# Fitting an antibody to a Kribbella I36 protein

The surface this antibody covers is a stretch of strands and adjoining loops, where leucine and isoleucine side chains lie alongside glutamates and arginines. It belongs to the target, a peptidase inhibitor family I36 protein from Kribbella. All structures and binding effects described here come from computation, not measurement.

Target sequence: MQLIRTLAVTAAVGSVVAGLGTIPAQAATGYARCPANRFCVFTGTNGSGVMAYFNDANDPNLGDTSGPRGMNNNIESIWNRRGDEWGLYNDANYKGGLTLILAGAKGNIEARYRNLATSVQDLRA

Starting antibody Fv: VH: QVQLVQSGAEVKKPGASVKVSCKVSGYNFRYLLIHWVRQAPGKGLEWMGGFIVYFRRPIYAQKFQGRVTMTEDTSTDTAYMELSSLRSEDTAVYYCATESIILLEGKKDIPWGRGTLVTVSS VL: QSALTQPPSASGSPGQSVTISCTGTSSNDIGKNYVSWYQQHPGKAPKLMIYEDSKRASGVPDRFSGSKSGNTASLTVSGLQAEDEADYYCSSTDPNTQKTVFGTGTKVTVL

Predicted structure:
């Protein structure tokens, strides 16, 4: 009688704010939450923690009210299911560039870049 | 195999400037962080700064702020370090070293150039 | 900017272990920074041995190990071999500023 019920809290956690589409989260974790053709970021390693995603809208300040909440200085893993590169920046407004996430890249960013990003930018143009 | 080829030795007078080059091959240059590190004869390593190519972002050690300029030419995959107002204590071997900014967690390497001797004497 | 403090020298016989310390200063606390270790043979460029406190770089044998506790990092070279005779430098990178500071260096002699 278990068990893991599909009471699935799918809707509750995916409420990340912004003009971006968000997935209603389940209590589940992992990269499988990342939709096709999205750049996904995660607050834990290996796709764990809270997920947010971006289609083609940049976020000039992850800490303000216009972007996904809880991502500011909290990104530890990524899955870029978009076709273009994404920049991670230490400061708001795409300043203090740190690292790039190539198209198709999936995994944990290097420890020195974790939990620093304050803005993200689609580098397609 | 990443290779770093640095410019040849230079002799300068106090007050002059020097510009050391570092040509990189075997990796996509735009994804590099280029470090500049010097070593005076018989002394330890001293980090001067770095340059993140994609973001065109220099990061200078406080000691060299105002005297150092780090630049690049992406058409030739070459990084440059220019040090101005040279003094005798700037006599050192100047190294470039590179690391990728696109790596995910995994094995890492930081290849180094062979160094460029800059001698400052009257 | 002050260099990180290392002992000027250390020695051991073949097959033994040597441990080198790297201590931050009041202006260069390394507790929240990432420590790397470099090996340098005479007349050669440095070679990365350890990064992120304890991870071995590509091609580095597992007899090289790193650790960090508080404001002190350590490099241990076990099973000493003649080719381990070199200068060893720690470095500390501040993840917020991306600035790096080297230690003063330790000459390791294999007796």
């Amino acid at each position: 009688m278990q068990l893991i019920r599909t009471l699935a809290v799918t809707a509750a956690v995916g409420s990340v704010v912004a003009g971006l589409g968000t997935i209603p989260a389940q209590a589940a974790t992992g990269y499988a939450r990342c939709p096709a053709n999205r750049f996904c970021v995660f607050t834990g390693t290996n796709g764990s923690g809270v997920m947010a995603y971006f289609n083609d809208a940049n976020d000039p300040n992850l800490g303000d009210t216009s972007g996904p909440r809880g991502m500011n200085n909290n990104i530890e893993s990524i899955w870029n299911r978009r076709g273009d590169e994404w920049g991670l920046y230490n400061d708001a407004n795409y300043k203090g560039g740190l690292t790039l996430i190539l198209a198709g890249a999936k995994g944990n960013i290097e420890a020195r870049y974790r939990n620093l990003a304050t803005s993200v930018q689609d580098l397609r143009a | 195999q990443v290779q770093l080829v640095q410019s040849g030795a230079e002799v300068k007078k106090p007050g002059a400037s020097v510009k050391v080059s570092c040509k990189v091959s075997g990796y996509n240059f735009r994804y590099l962080l280029i470090h500049w590190v010097r070593q005076a004869p018989g002394k330890g390593l001293e980090w001067m700064g770095g340059f993140i190519v994609y973001f065109r972002r220099p990061i200078y050690a406080q000691k060299f702020q105002g005297r150092v300029t780090m630049t690049e030419d992406t058409s030739t995959d070459t990084a440059y370090m220019e040090l101005s107002s040279l003094r005798s204590e700037d006599t050192a071997v100047y190294y470039c070293a590179t690391e990728s900014i696109i790596l995910l967690e995994g094995k890492k390497d930081i290849p180094w150039g062979r160094g460029t001797l800059v001698t400052v004497s009257s | 900017q002050s260099a990180l403090t290392q002992p000027p020298s250390a020695s051991g016989s073949p097959g033994q272990s040597v441990t080198i310390s790297c201590t931050g200063t009041s202006s260069n606390d390394i507790g929240k920074n990432y420590v790397s270790w470099y090996q340098q043979h005479p007349g050669k460029a440095p070679k990365l041995m350890i990064y992120e406190d304890s991870k071995r770089a590509s091609g580095v044998p597992d007899r090289f190990s790193g650790s960090k506790s508080g404001n002190t990092a350590s490099l241990t070279v076990s099973g000493l071999q003649a080719e381990d005779e070199a200068d060893y430098y720690c470095s500390s990178t501040d993840p917020n500023t991306q600035k790096t500071v080297f230690g003063t260096g330790t000459k390791v002699t294999v007796l």

Numbering runs sequentially along each chain. Binder residues are marked heavy or light, and all others belong to the target. Each trial edits the template, meaning the best design so far.

## Trial 1: heavy Y54W and S100G

If the binder carried heavy Y54W and S100G, would it bind more strongly? No, binding is predicted to weaken greatly.

Heavy Y54, in CDR-H2, rests against target L100 and L123, whereas tryptophan keeps only L100. Heavy position 100, in CDR-H3, only grazes the target either way. The larger ring may fit poorly, or glycine may loosen the loop, but the two effects cannot be separated. Neither edit is kept.

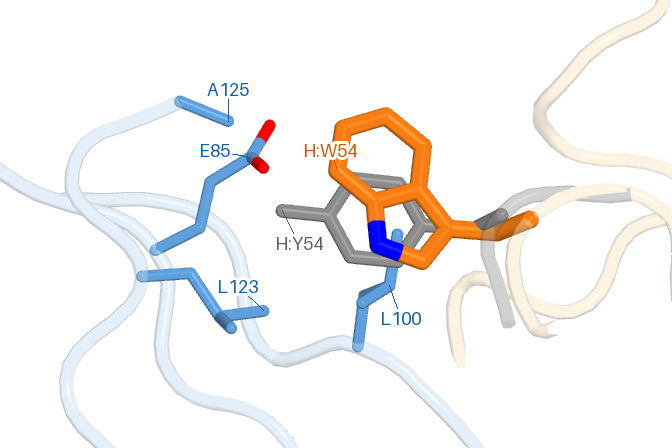
Heavy Y54W, with the old side chain in gray, the new one in orange, and target E85, L100, L123 and A125 in blue. Each close-up shows one of several predicted models, with close polar atoms joined by dashes; a bond that most other predictions lack is treated as absent in the text.

## Trial 2: light P95S

Does light P95S impair binding? No, predicted binding stays about the same.

This CDR-L3 residue trades contact with target R112 for contact with L116. Heavy S100 gains a backbone hydrogen bond to R112, while light Y34 loses its bond to the A111 backbone. These exchanges may roughly cancel, and the template retains proline.

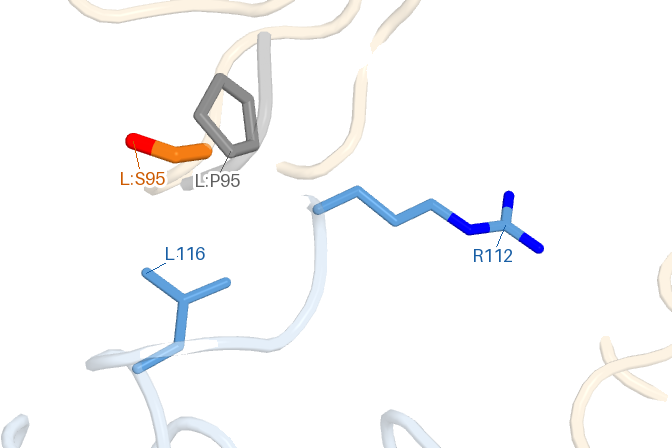
Light P95S beside target R112 and L116.

## Trial 3: heavy R57H and L103T

Do heavy R57H and L103T compromise binding relative to the template? Yes, the pair lowers predicted affinity.

In CDR-H2, histidine still meets target G96 but lacks arginine's hydrogen bond to the G97 backbone. In CDR-H3, where leucine only brushes target E110, threonine lies against T99, I101 and I109 and forms a backbone hydrogen bond with E110. Given these gains, the contacts do not readily explain the decline. Both edits are dropped.

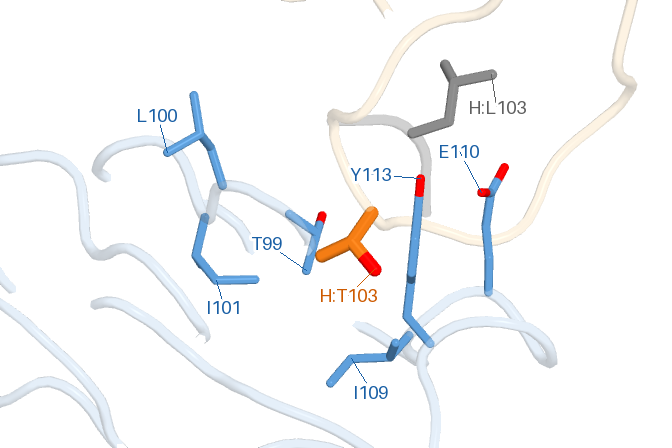
Heavy L103T among target T99, I101, I109 and E110.

## Trial 4: heavy I52E and F55L, light P95L

Would heavy I52E and F55L, together with light P95L, strengthen binding? No, it is expected to become far weaker.

In the template, heavy I52 skims target G97, heavy F55 covers Y89 and G97 through L100, and light P95 leans on R112. The variant cannot be placed reliably on the target, so there are no new contacts to compare and no single edit to blame. The template stands.

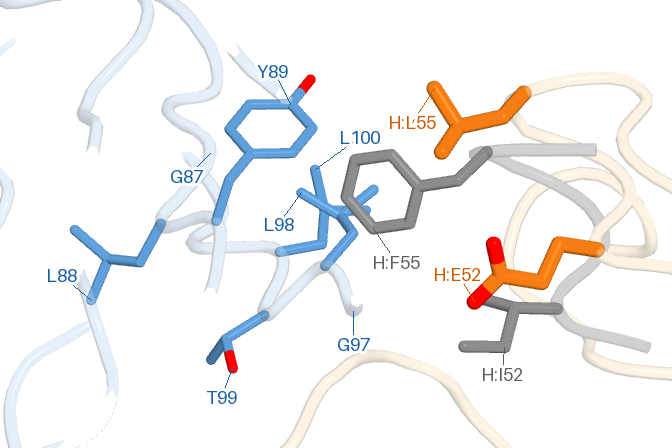
Heavy F55L and I52E near target Y89 and G97 through L100.

## Trial 5: heavy K108L

Does heavy K108L impair binding? Yes, modelled binding suffers severely.

This CDR-H3 lysine forms a salt bridge with target E110. Leucine cannot pair with a carboxylate and makes only glancing contact with R112. The bridge seems to be worth more than either relief from the nearby positive charge of R112 or the extra packing gained by heavy L103. Lysine stays.

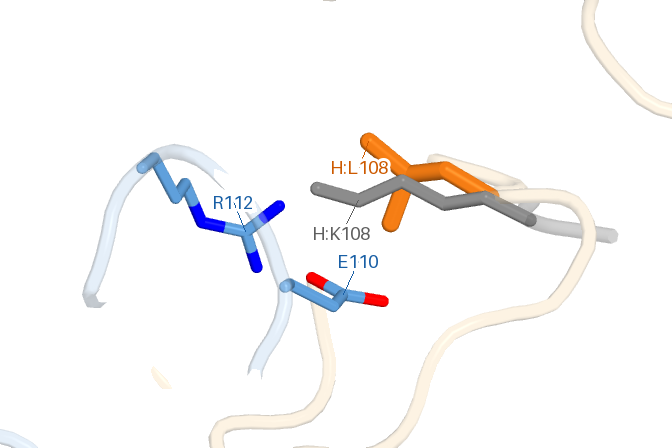
Heavy K108L with target E110 and R112.

## Trial 6: heavy F55L

Does heavy F55L alone compromise binding relative to the template? No, it is a predicted improvement.

Phenylalanine's broad contact shrinks to leucine's contact with target L98, and heavy R57 lets go of G96 and G97. In return, heavy Y54 hydrogen-bonds to E85, heavy I101 pairs its backbone with that of L100, and heavy L103 meets T99. The smaller side chain may let neighboring residues settle more favorably.

The edit is carried forward. It also suggests that the loss in trial 4 arises from the other edits or from their combination with this one.

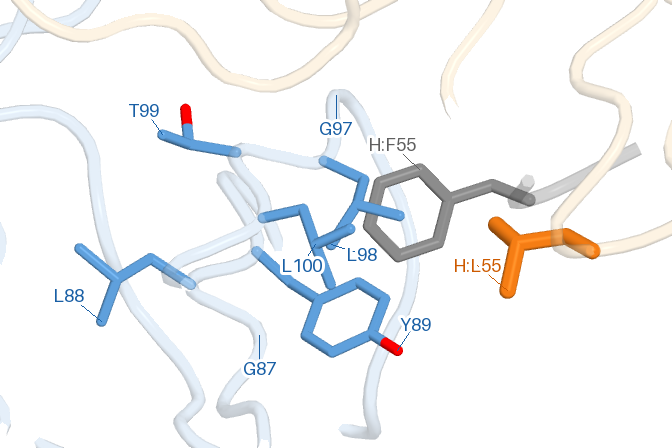
Heavy F55L beside target Y89, G97, L98, T99 and L100.

## Trial 7: heavy L33Y and L103R

If the binder carried heavy L33Y and L103R, would binding get stronger? Yes, it is predicted to strengthen.

Heavy position 33, in CDR-H1, has no lasting target contact before or after. At heavy 103, arginine preserves leucine's packing against target E110 and Y113 and its backbone bond with E110. It adds hydrogen bonds to T99 and the L98 backbone. That polar anchoring plausibly helps, although an indirect contribution from the tyrosine cannot be excluded. Both edits join the template.

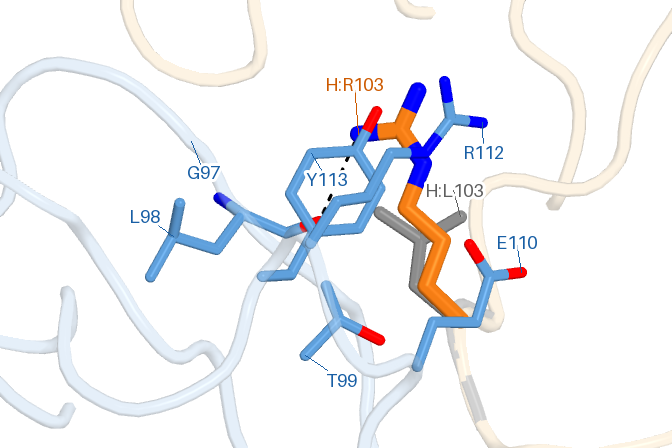
Heavy L103R among target L98, T99, E110 and Y113.

## Trial 8: light T93R, P95E and N96D

Do light T93R, P95E and N96D impair binding? Yes, computed binding is weaker.

Within CDR-L3, light position 93 remains marginal to the interface. Light E95 gains a salt bridge to target R112 and a hydrogen bond to Y113, but gives up proline's contact with L116. Light D96 loses asparagine's backbone bond to N90, and heavy I101 loses its hold on L100. The new charge pair apparently fails to repay these losses, and the edits are discarded.

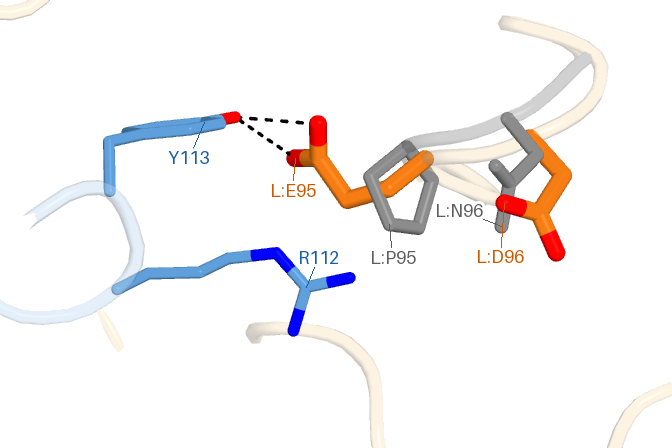
Light P95E and N96D near target R112 and Y113, with the old binder laid onto the new pose.

## Trial 9: heavy L104Q

Is binding compromised when heavy L104Q enters the template? Yes, the predicted loss is large.

This CDR-H3 leucine nestles against target I78 and I109. With glutamine, no dependable bound arrangement emerges. A likely reason is that a polar amide would shed water there without finding partners on the two hydrocarbon side chains. Leucine is retained.

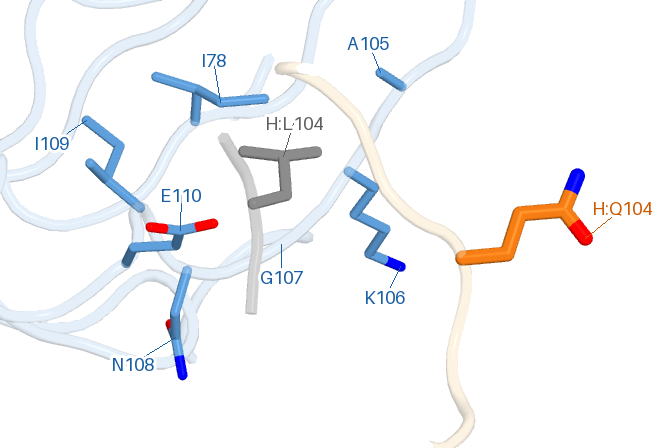
Heavy L104Q near target I78 and I109, with the variant laid onto the earlier design's pose.

## Trial 10: heavy Y31W and I101L, light Y34F

With heavy Y31W and I101L plus light Y34F, would the binder hold more tightly? Yes, tighter binding is predicted.

In CDR-H1, tryptophan keeps tyrosine's contacts with target L100 and L102 but not those with E85. Heavy R30 also loses its salt bridge to E85, while heavy Y54 gains packing there. Heavy L101 retains only the backbone bond with L100, and light F34, in CDR-L1, still lies against A111 and R112.

A broader ring may suit the two target leucines, but the contacts neither clearly explain the gain nor single out an edit. All three are carried forward.

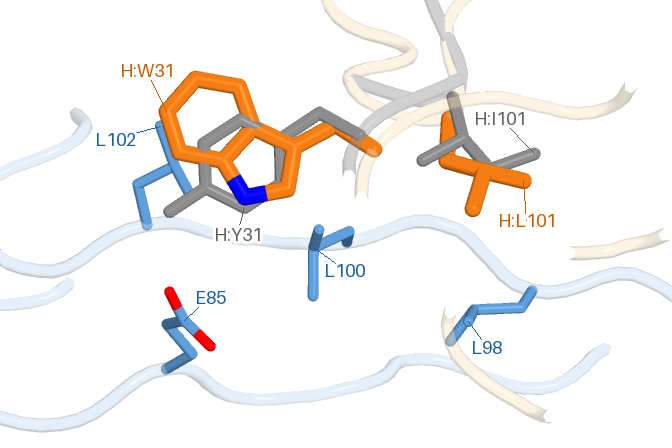
Heavy Y31W and I101L with target E85, L98, L100 and L102.

## Trial 11: light Q98L

Is binding impaired by light Q98L? Yes, predicted affinity falls sharply.

In the template, this CDR-L3 glutamine touches target G97 and hydrogen-bonds to Y113. Leucine makes no stable contact, and light P95 also loses its backbone bond with G97. The amide probably helps secure the loop against the target, and glutamine stays.

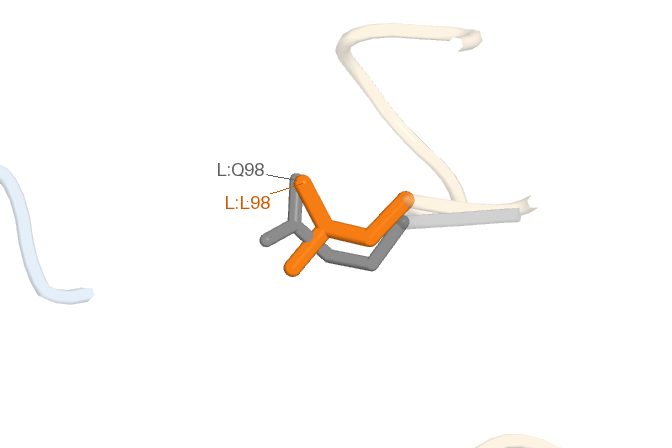
Light Q98L, with the old binder laid onto the new pose and no target residue near enough to be drawn.

## Trial 12: heavy I102M, light E52Q

Do heavy I102M and light E52Q compromise binding compared with the template? Yes, modelled binding is much poorer.

Methionine, like isoleucine, contacts target L100 and L102. In CDR-L2, glutamine replaces a like-charge encounter with E110 by a hydrogen bond. Both look reasonable locally, yet the binder shifts: CDR-H1 gains contacts while heavy Y54 loses E85 and L123. That shift may account for the loss, though either edit could cause it. Neither is kept.

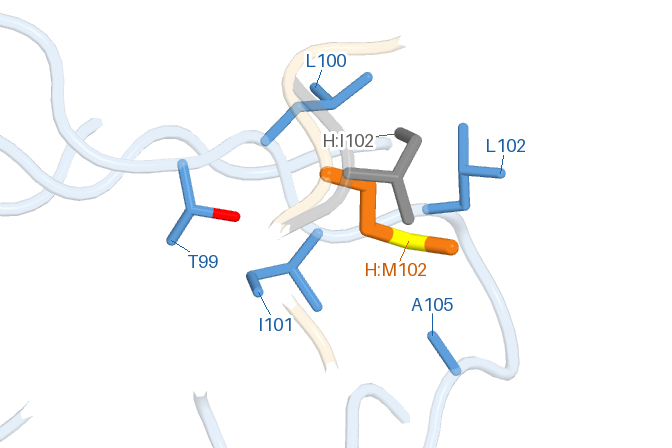
Heavy I102M beside target T99, L100, I101 and L102.

## Trial 13: heavy I102V, light Q98M

Would binding strengthen with heavy I102V and light Q98M? No, it is predicted to weaken greatly instead.

Valine, one carbon shorter than isoleucine, loses the packing against target L100 and L102 and only brushes T99 and L100. Methionine at light 98 loses G97 and Y113, as leucine does, again suggesting a need for the amide. Either loss could matter, and the template is unchanged.

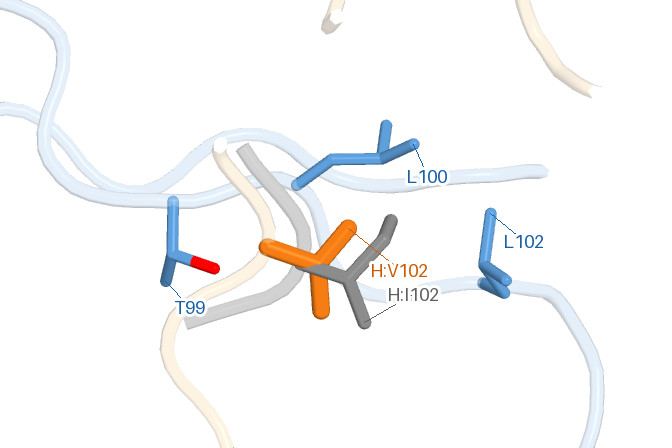
Heavy I102V with target T99, L100 and L102.

## Trial 14: heavy E99L, L101P and L104Y

Do heavy E99L, L101P and L104Y impair binding? Yes, the expected impairment is severe.

The variant has no trustworthy placement, so only the template's CDR-H3 contacts offer clues. Leucine cannot maintain heavy E99's salt bridge to target R112. Proline lacks a backbone NH and could disturb pairing with L100, while tyrosine may crowd I78 and I109. Their separate effects are unknown, and none is carried forward.

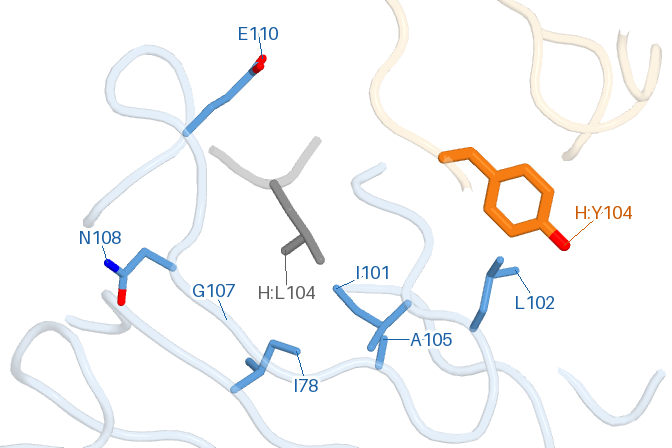
Heavy L104Y near target I78, I101 and G107, with the variant laid onto the earlier design's pose.

## What this target wants from a binder

The best design is the template from trial 10, predicted to bind far better than the start. It carries heavy Y31W, L33Y, F55L, I101L and L103R, plus light Y34F.

Final sequence: VH: QVQLVQSGAEVKKPGASVKVSCKVSGYNFRWLYIHWVRQAPGKGLEWMGGFIVYLRRPIYAQKFQGRVTMTEDTSTDTAYMELSSLRSEDTAVYYCATESLIRLEGKKDIPWGRGTLVTVSS VL: QSALTQPPSASGSPGQSVTISCTGTSSNDIGKNFVSWYQQHPGKAPKLMIYEDSKRASGVPDRFSGSKSGNTASLTVSGLQAEDEADYYCSSTDPNTQKTVFGTGTKVTVL

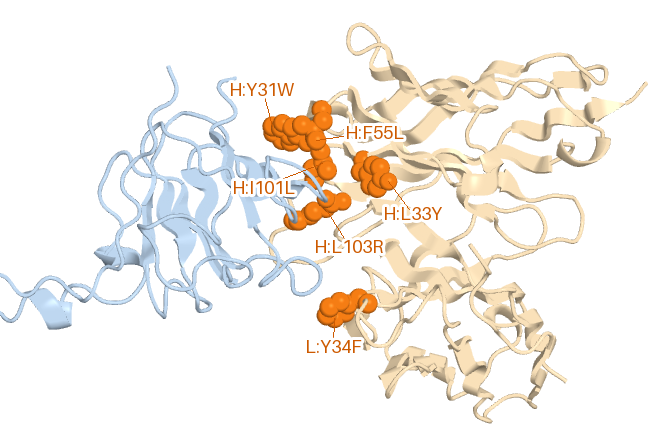
The whole final complex, with the target in pale blue, the binder in pale orange, and side chains that differ from the start as orange spheres.

The predictions favor closely fitted nonpolar side chains over the target's hydrophobic residues. Heavy L104 meets I78 and I109, heavy I102 and W31 cover L100 and L102, and leucine suits heavy 55 better than phenylalanine beside L98. Heavy Y54 combines ring packing with hydrogen bonds to E85 and the L123 backbone.

Around that packing, they favor specific polar partners. CDR-H3 makes backbone hydrogen bonds through heavy L101, R103 and E105, and the arginine also bonds to target L98 and Y113. Heavy E99, E105 and K108 form salt bridges with target R112, R114 and E110 respectively, although only the lysine is tested alone. Light Q98 supplies an amide for Y113.

The predictions argue against a polar residue at heavy 104, removal of the positive charge at heavy 108, and a nonpolar residue at light 98. Replacing heavy Y54 or I102 also looks risky, though that evidence comes from combined edits. An added contact is best judged alongside what the rest of the interface loses.